# Designing a minibinder against NADH dehydrogenase assembly factor 3

The target is NADH dehydrogenase [ubiquinone] 1 alpha subcomplex assembly factor 3, from Pseudomonadota, possibly a single domain of it.

Target sequence: MDVSPFTAEGVYLIKGYGPGFIQVNQDRHDCSLIVGPGVLQTWALEPDAPLDRAALEPIVEMAPEMVLIGTGSAIRHLDPQVRQWLREVGIRVELVDTPNACRTYNFLVQEGRSFLAALVVLP

Starting binder, 64 residues: MEEVEVFFNPDEDERALAEIIRMLRRYRREYGEDEEERRPSVFVRELLRIFYRRFGREEFLEAQ

Folding the sequences together gives this model.
């Protein structure tokens, strides 16, 4: 039985996380990240920045159909006007704490789904 | 400082996936502001499809 059904051809897997970092494949990143099929980039957030329109603008500019937001050590809600904005631009959003977002992302990316995960790094 | 590894492990991933699905459904039921927000999200539906395809255990998820 083959033990490696998954390849590294532009597929980013979250291998771990901890205070101040998220590990994607073999690399540790000391910042918040936007990650998805063929996507890996820094999400420029101050540690406790609010998840407002400015924070989400880079995600909206990528025009994903769906985005999974890992909100840090605990789930955070978006203000109603931000939620309405995302609805108006056609982006479906799910909010969860970053540890659970990491696990959720790995399940979804391995099934070839098209989405982005925006992960706030843990303090 | 404690770090956490994230592995795919069929036995551990089954429980982890089931817990994620239950947590997401609970959150939408508790914090949804209208009926649409309280319904399972598209993410939950995709995770359920993955769960049934990989593990074949729908009774576990419906008994929550």
């Amino acid at each position: 039985m083959d033990v490696s059904p998954f390849t590294a051809e532009g597929v980013y897997l979250i291998k771990g996380y901890g205070p101040g970092f998220i590990q994607v494949n073999q690399d540790r990143h000391d910042c918040s990240l936007i990650v998805g099929p063929g996507v890996l980039q820094t999400w420029a957030l101050e540690p406790d920045a609010p998840l407002d329109r400015a924070a989400l603008e880079p995600i909206v500019e990528m025009a994903p159909e769906m985005v999974l937001i890992g909100t840090g050590s605990a789930i955070r809600h978006l203000d109603p006007q931000v939620r309405q904005w995302l609805r108006e631009v056609g982006i479906r959003v799910e909010l969860v704490d970053t540890p659970n977002a990491c696990r959720t992302y790995n399940f979804l990316v391995q099934e070839g789904r098209s989405f982005l995960a925006a992960l706030v790094v843990l303090p | 400082m404690e770090e956490v590894e994230v592995f795919f492990n069929p036995d551990e991933d089954e429980r982890a996936l089931a817990e994620i699905i239950r947590m997401l459904r609970r959150y939408r039921r508790e914090y949804g502001e209208d009926e649409e927000e309280r319904r399972p999200s598209v993410f939950v539906r995709e995770l359920l499809r993955i769960f049934y395809r990989r593990f074949g255990r729908e009774e576990f998820l419906e008994a929550q």

The target's site includes an exposed strand edge at Lys15 and Tyr17, a sheet surface around Met66, Glu94 and Val96, and a helix bearing Phe107 and Leu108. Arginines line the rim. The binder lays a short strand along the edge and sets helices against the rest.

All structures and effects here are predicted, and none rests on binding measurements. Each mutant is built from the best design so far and compared with it. Changes always name binder residues.

## Val42Ile and Glu46Leu

Do Val42Ile and Glu46Leu improve the fit to the target? Yes, predicted binding improves, and both are kept.

In the binder's third helix, Ile42 lies against the target's Met66 and Arg92, as valine did. Leu46 gives up a salt bridge to the target's Arg113 but still touches it, and adds Met66 and Leu108. Covering this greasy patch may be worth more than an exposed ion pair. The pose also shifts, with the binder's Val6 replacing Val4 as backbone partner of the target's Tyr17.

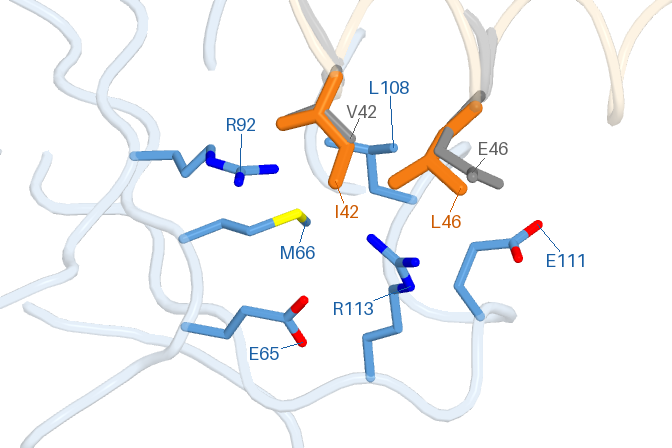
Glu46Leu and Val42Ile near the target's Met66, Arg92, Leu108 and Arg113, with old side chains gray, new ones orange and target residues blue. Only one of the repeated predictions is pictured each time, with dashes for its possible hydrogen bonds; only those that persist from model to model count as bonds in the text.

## Met1Gly and Leu61Glu

True or false: Met1Gly with Leu61Glu would outperform the best design so far? False, the two are predicted to tie, so neither change is kept.

Met1, at the binder's tip, has no steady contact, and glycine only grazes the target's Pro19. Position 61, in the last helix, makes no lasting contact as either residue. The binder's strand slides back to its original pairing without evident benefit.

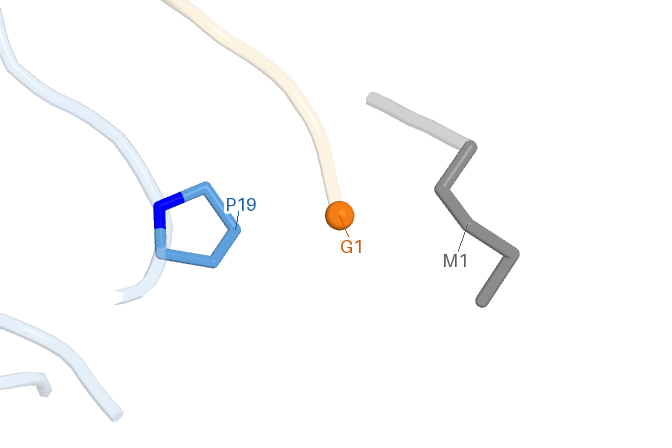
Met1Gly by the target's Pro19, with the old binder laid onto the new pose.

## Met1Gly, Val6Leu and Glu33Leu

How do Met1Gly, Val6Leu and Glu33Leu affect the binder? It probably outperforms the best design so far in the prediction, and all three carry forward.

Strand residue Val6 touched only the target's Tyr17. Leucine also reaches Ile14, Lys15, Cys102 and Arg103, and pairs its backbone with Lys15 as the original pairing returns. In the second helix, Leu33 rests on the target's Pro80 and Arg83, where glutamate had no stable partner. Met1Gly and the restored pairing both appeared in the preceding tie, so the leucines are the likelier contributors.

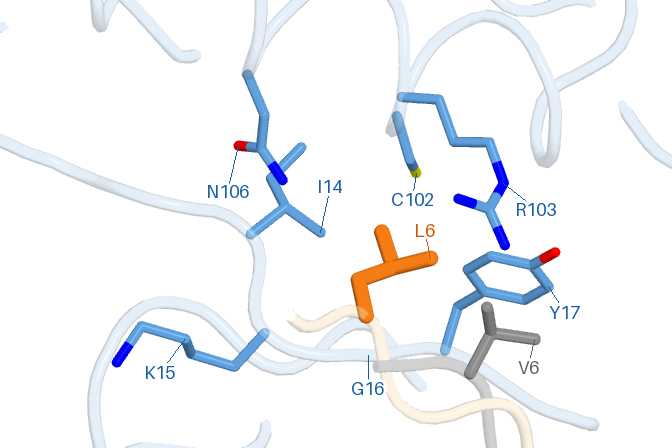
Val6Leu among the target's Ile14, Lys15, Tyr17, Cys102 and Arg103, with the old binder laid onto the new pose.

## Leu24Ser and Ile42Val

Do Leu24Ser and Ile42Val make the surfaces more complementary? No, modelled binding worsens sharply.

Leu24, in the first helix, covers the target's Glu94 and Val96. Serine hydrogen-bonds to Glu94 but leaves Val96, while Val42 loses the target's Met66. Both changes strip away nonpolar contact, which a hydrogen bond apparently cannot replace.

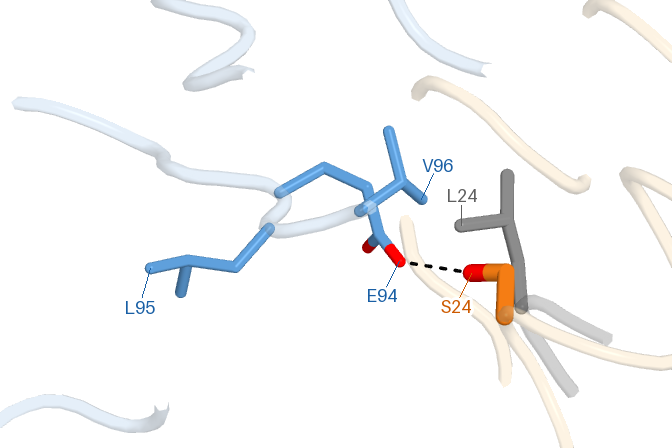
Leu24Ser beside the target's Glu94, Leu95 and Val96.

## Leu24Lys and Ser41Asp

True or false: Leu24Lys with Ser41Asp would beat the best design so far? False, it is predicted to fall far behind.

Lys24 forms a salt bridge with the target's Glu94 and a hydrogen bond to the Leu95 backbone, but abandons Val96. In the binder's loop, Ser41 hydrogen-bonded to that same Glu94, and aspartate puts a negative charge beside it instead. Repulsion and the cost of shielding lysine from water could both contribute.

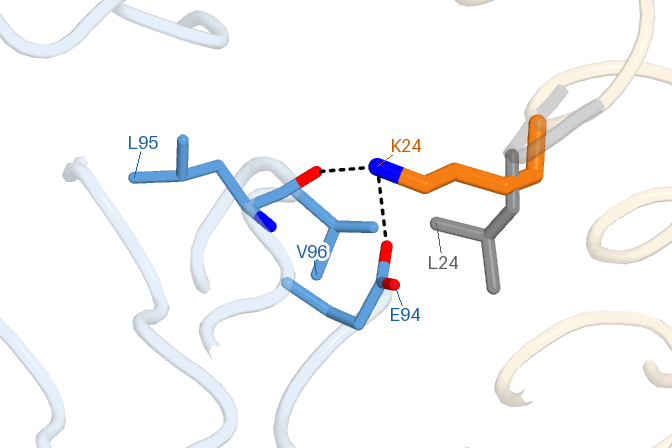
Leu24Lys with the target's Glu94, Leu95 and Val96.

## Glu2Arg and Leu24Met

What effect do Glu2Arg and Leu24Met have? The mutant is predicted to outperform the best design so far, and takes its place.

Met24 keeps leucine's contacts with the target's Glu94 and Val96, and its flexible nonpolar chain may settle there more comfortably. Near the binder's tip, Arg2 just brushes target residues Tyr17 to Pro19, as glutamate did. The contacts do not explain the gain.

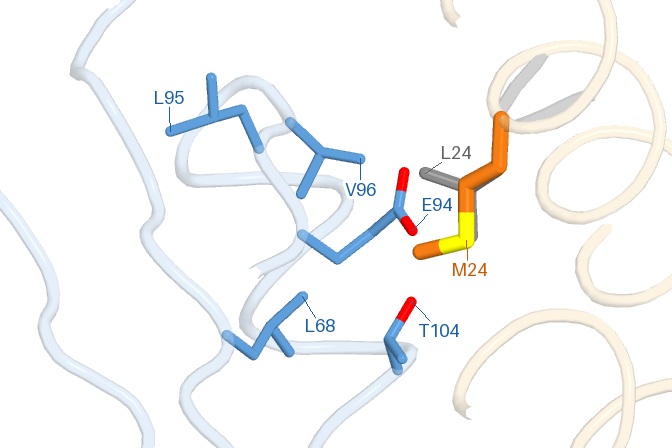
Leu24Met near the target's Leu68, Glu94, Val96 and Thr104.

## Val4Ile and Leu17Asn

Do Val4Ile and Leu17Asn improve the interface? No, predicted binding is far worse, and the binder cannot be placed reliably.

Strand residue Val4 paired with the target's Tyr17, while Leu17 in the first helix leaned on the target's Phe107. Isoleucine is a mild substitution, whereas asparagine is polar and poor at forming helices. That makes Asn17 the stronger suspect, though neither change is tested alone.

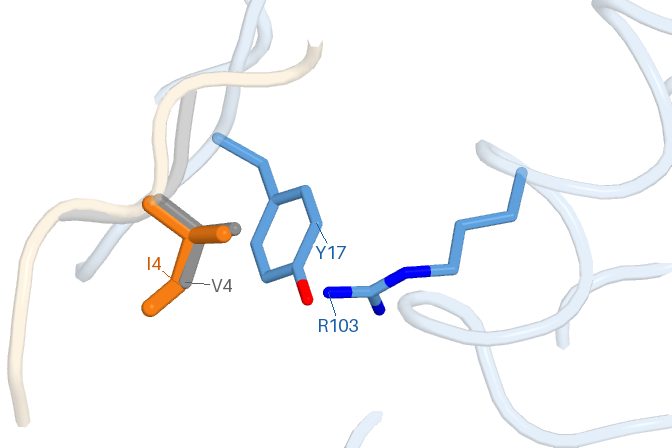
Val4Ile with the target's Tyr17 and Arg103.

## Leu6Ala and Asp34Gln

True or false: Leu6Ala with Asp34Gln would bind better than the best design so far? False, it is expected to do much worse, and no trustworthy pose emerges.

Alanine is too short to span leucine's pocket between the target's Ile14, Tyr17 and Cys102. Neutral Gln34, in the second helix, cannot keep aspartate's salt bridge to the target's Arg87. Either loss could loosen the complex.

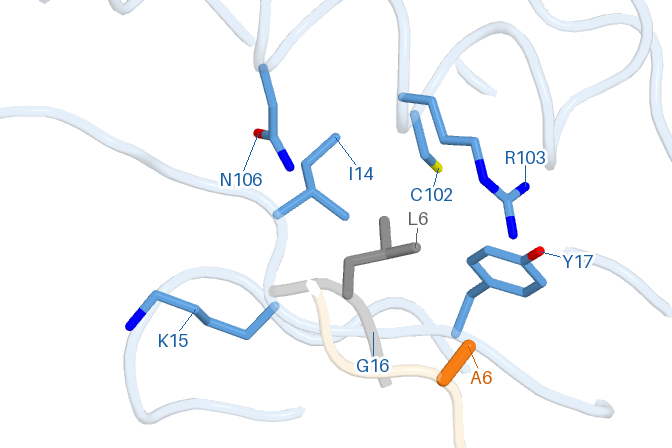
Leu6Ala by the target's Ile14, Tyr17, Cys102 and Arg103, with the mutant laid onto the earlier design's pose.

## Glu3Trp and Phe8Thr

How does the binder fare with Glu3Trp and Phe8Thr? It probably matches the best design so far in predicted binding, and neither change stays.

Just before the strand, Trp3 keeps the target's Phe21 and adds Gly16 and Gln23, but loses glutamate's salt bridge to the target's Arg28. These effects may cancel. Loop position 8 has no settled contact before or after.

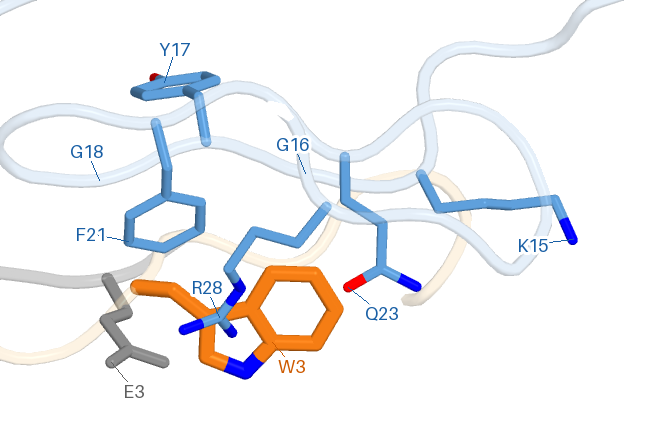
Glu3Trp near the target's Gly16, Phe21, Gln23 and Arg28.

## Leu6Gln and Phe43Leu

Do Leu6Gln and Phe43Leu tighten the fit? No, computed binding drops steeply.

Polar Gln6 leaves the pocket and retains only the target's Tyr17 as the strand pairing slips. In the third helix, Phe43 reached the target's Met66, Val67, Leu68, Glu94 and Leu108, and the smaller leucine loses Val67 and Leu68. Two nonpolar anchors seem to weaken together.

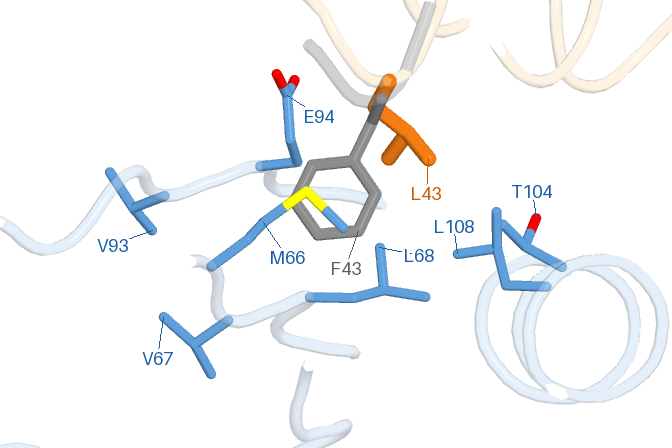
Phe43Leu among the target's Met66, Val67, Leu68, Glu94 and Leu108.

## Glu14Arg and Ile50Tyr

True or false: Glu14Arg with Ile50Tyr would surpass the best design so far? True, it is predicted to do so, and both changes carry forward.

Ile50, in the third helix, touched the target's Leu108 and Glu111. Tyrosine lies against Phe107 instead, a plausible gain from aromatic packing. Position 14 in the first helix has no persistent target contact, but its charge reversal could act indirectly. Contacts with the target's rim arginines also rearrange.

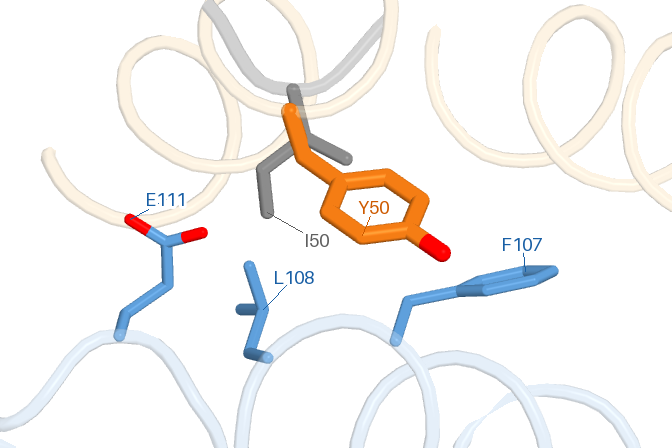
Ile50Tyr beside the target's Phe107, Leu108 and Glu111.

## Glu5Pro and Leu48Val

What do Glu5Pro and Leu48Val do to binding? The prediction is about level with the best design so far, which stays in place.

Strand position 5 skims the target's Lys15 and Gly16 as either residue. Proline lacks a backbone NH, but here the neighbouring positions 4 and 6 supply the strand's hydrogen bonds to the target. Position 48, in the third helix, makes no steady target contact either way.

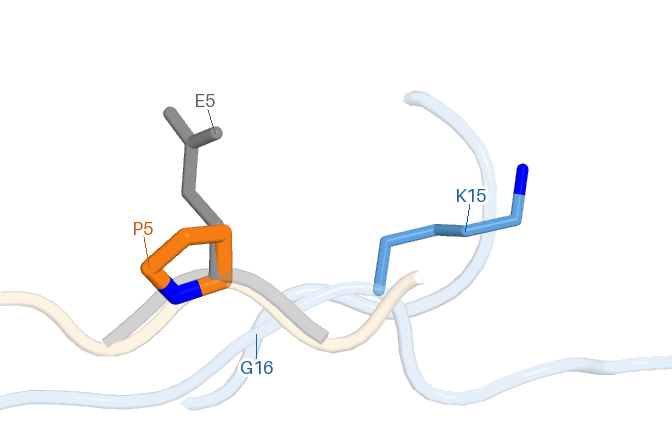
Glu5Pro next to the target's Lys15 and Gly16.

## Met23Gln and Met24Lys

Do Met23Gln and Met24Lys suit the target better? No, predicted binding is much weaker.

In the first helix, Gln23 hydrogen-bonds to the target's Asp97, which methionine hardly touched. Lys24 again bonds with the target's Glu94 and Leu95 backbone at the expense of Val96, and the binder's Arg28 loses its own salt bridge to Glu94. Every mutant with a polar residue at 24 has fared badly, suggesting that this spot needs nonpolar cover.

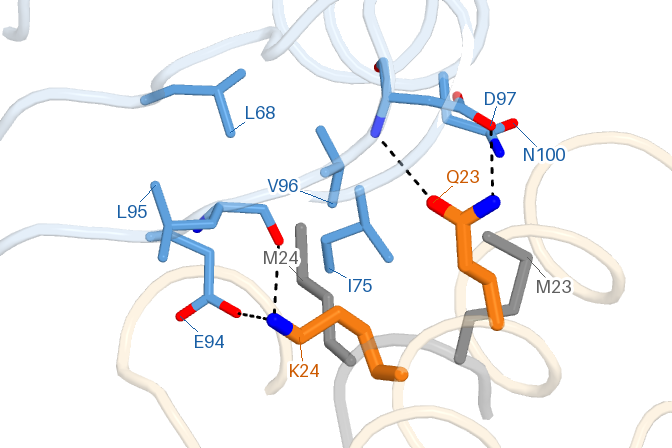
Met24Lys and Met23Gln near the target's Glu94, Leu95, Val96 and Asp97.

## Leu6Val and Tyr50Arg

True or false: Leu6Val with Tyr50Arg would outdo the best design so far? False, it is predicted to underperform.

Val6 keeps the backbone bond to the target's Lys15 but no longer reaches Ile14, Cys102 or Arg103. Arg50 still touches the target's Phe107, hydrogen-bonds to its backbone and forms a salt bridge with Glu111. These additions apparently do not offset the emptier pocket, the lost aromatic ring, or both.

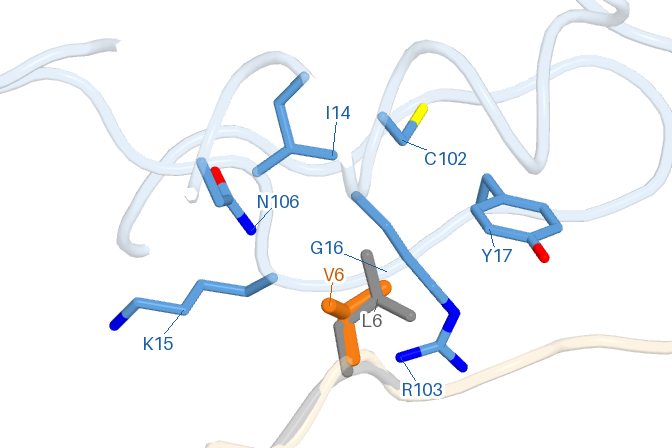
Leu6Val among the target's Ile14, Lys15, Tyr17, Cys102 and Arg103.

## Glu5Pro and Asp13Lys

How do Glu5Pro and Asp13Lys affect the design? It probably falls far short of the best design so far in modelled binding.

Pro5 grazes the target's Lys15, and Lys13 touches the target's Phe107 as aspartate did. The binder's Leu6, however, loses its packing against the target's Lys15 and Arg103. Proline was tolerated earlier, so suspicion falls on Lys13. Positive charge may be unfavorable at the start of the first helix, though its own contact shows no clear cause.

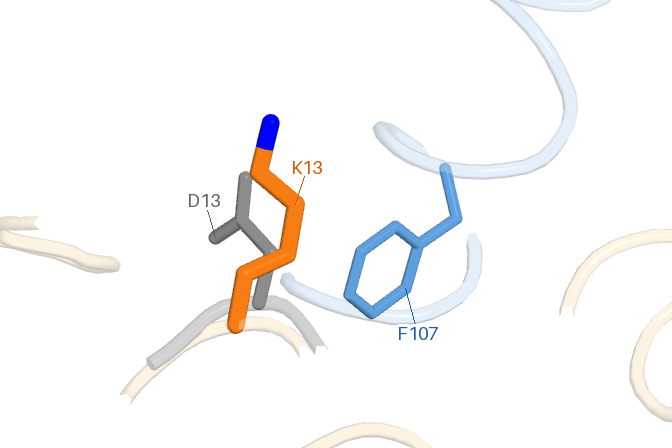
Asp13Lys beside the target's Phe107.

## Glu3Ser and Leu17Tyr

Do Glu3Ser and Leu17Tyr improve complementarity? No, predicted binding worsens.

Ser3 stays on the target's Phe21 but loses the salt bridge to the target's Arg28, without the added surface tryptophan offered. The binder's Tyr17 meets the target's Phe107 just as leucine did, so its extra bulk brings no new partner. Either change may be responsible.

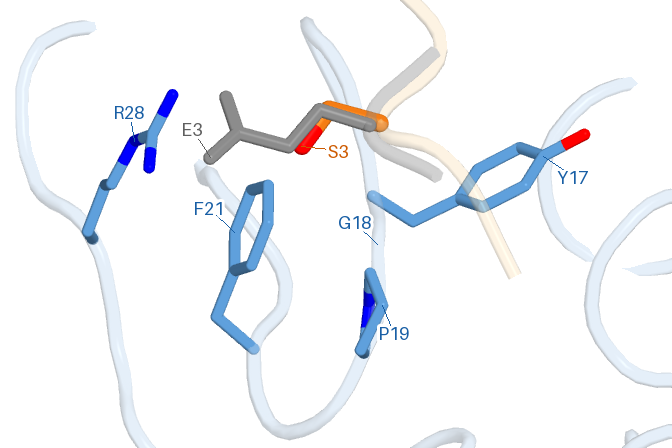
Glu3Ser near the target's Tyr17, Phe21 and Arg28.

## The resulting design

The overall best carries Met1Gly, Glu2Arg, Val6Leu, Glu14Arg, Leu24Met, Glu33Leu, Val42Ile, Glu46Leu and Ile50Tyr. It is predicted to bind far better than the starting binder, with a confidently modelled interface.

Final sequence: GREVELFFNPDEDRRALAEIIRMMRRYRREYGLDEEERRPSIFVRLLLRYFYRRFGREEFLEAQ

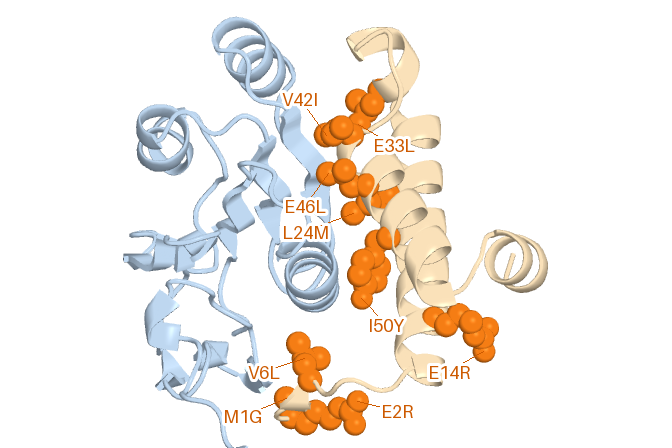
The whole final complex, with the target pale blue, the binder pale orange and side chains that differ from the start as orange spheres.

## What this target wants from a binder

Because changes came in groups, preferences at single positions are inferences. The predictions favor a binder strand paired with the target's Lys15 and Tyr17, with leucine at position 6 reaching toward Ile14 and Cys102. They favor methionine or leucine at 24 over the target's Val96, and Ile42, Phe43 and Leu46 across the patch around its Met66 and Leu108. The binder's Leu17 and Tyr50 suit the target's Phe107.

Polar partners support this nonpolar core: the binder's Arg28 and Ser41 meet the target's Glu94, Glu3 meets the target's Arg28, and Arg53 meets Glu111. Binder positions 8, 48 and 61 appear tolerant.

The predictions argue against smaller or polar residues at 6, 24 and 43, asparagine at 17, aspartate at 41 and lysine at 13. Above all, they discourage giving up well-fitted nonpolar packing at these anchors for a new hydrogen bond or salt bridge.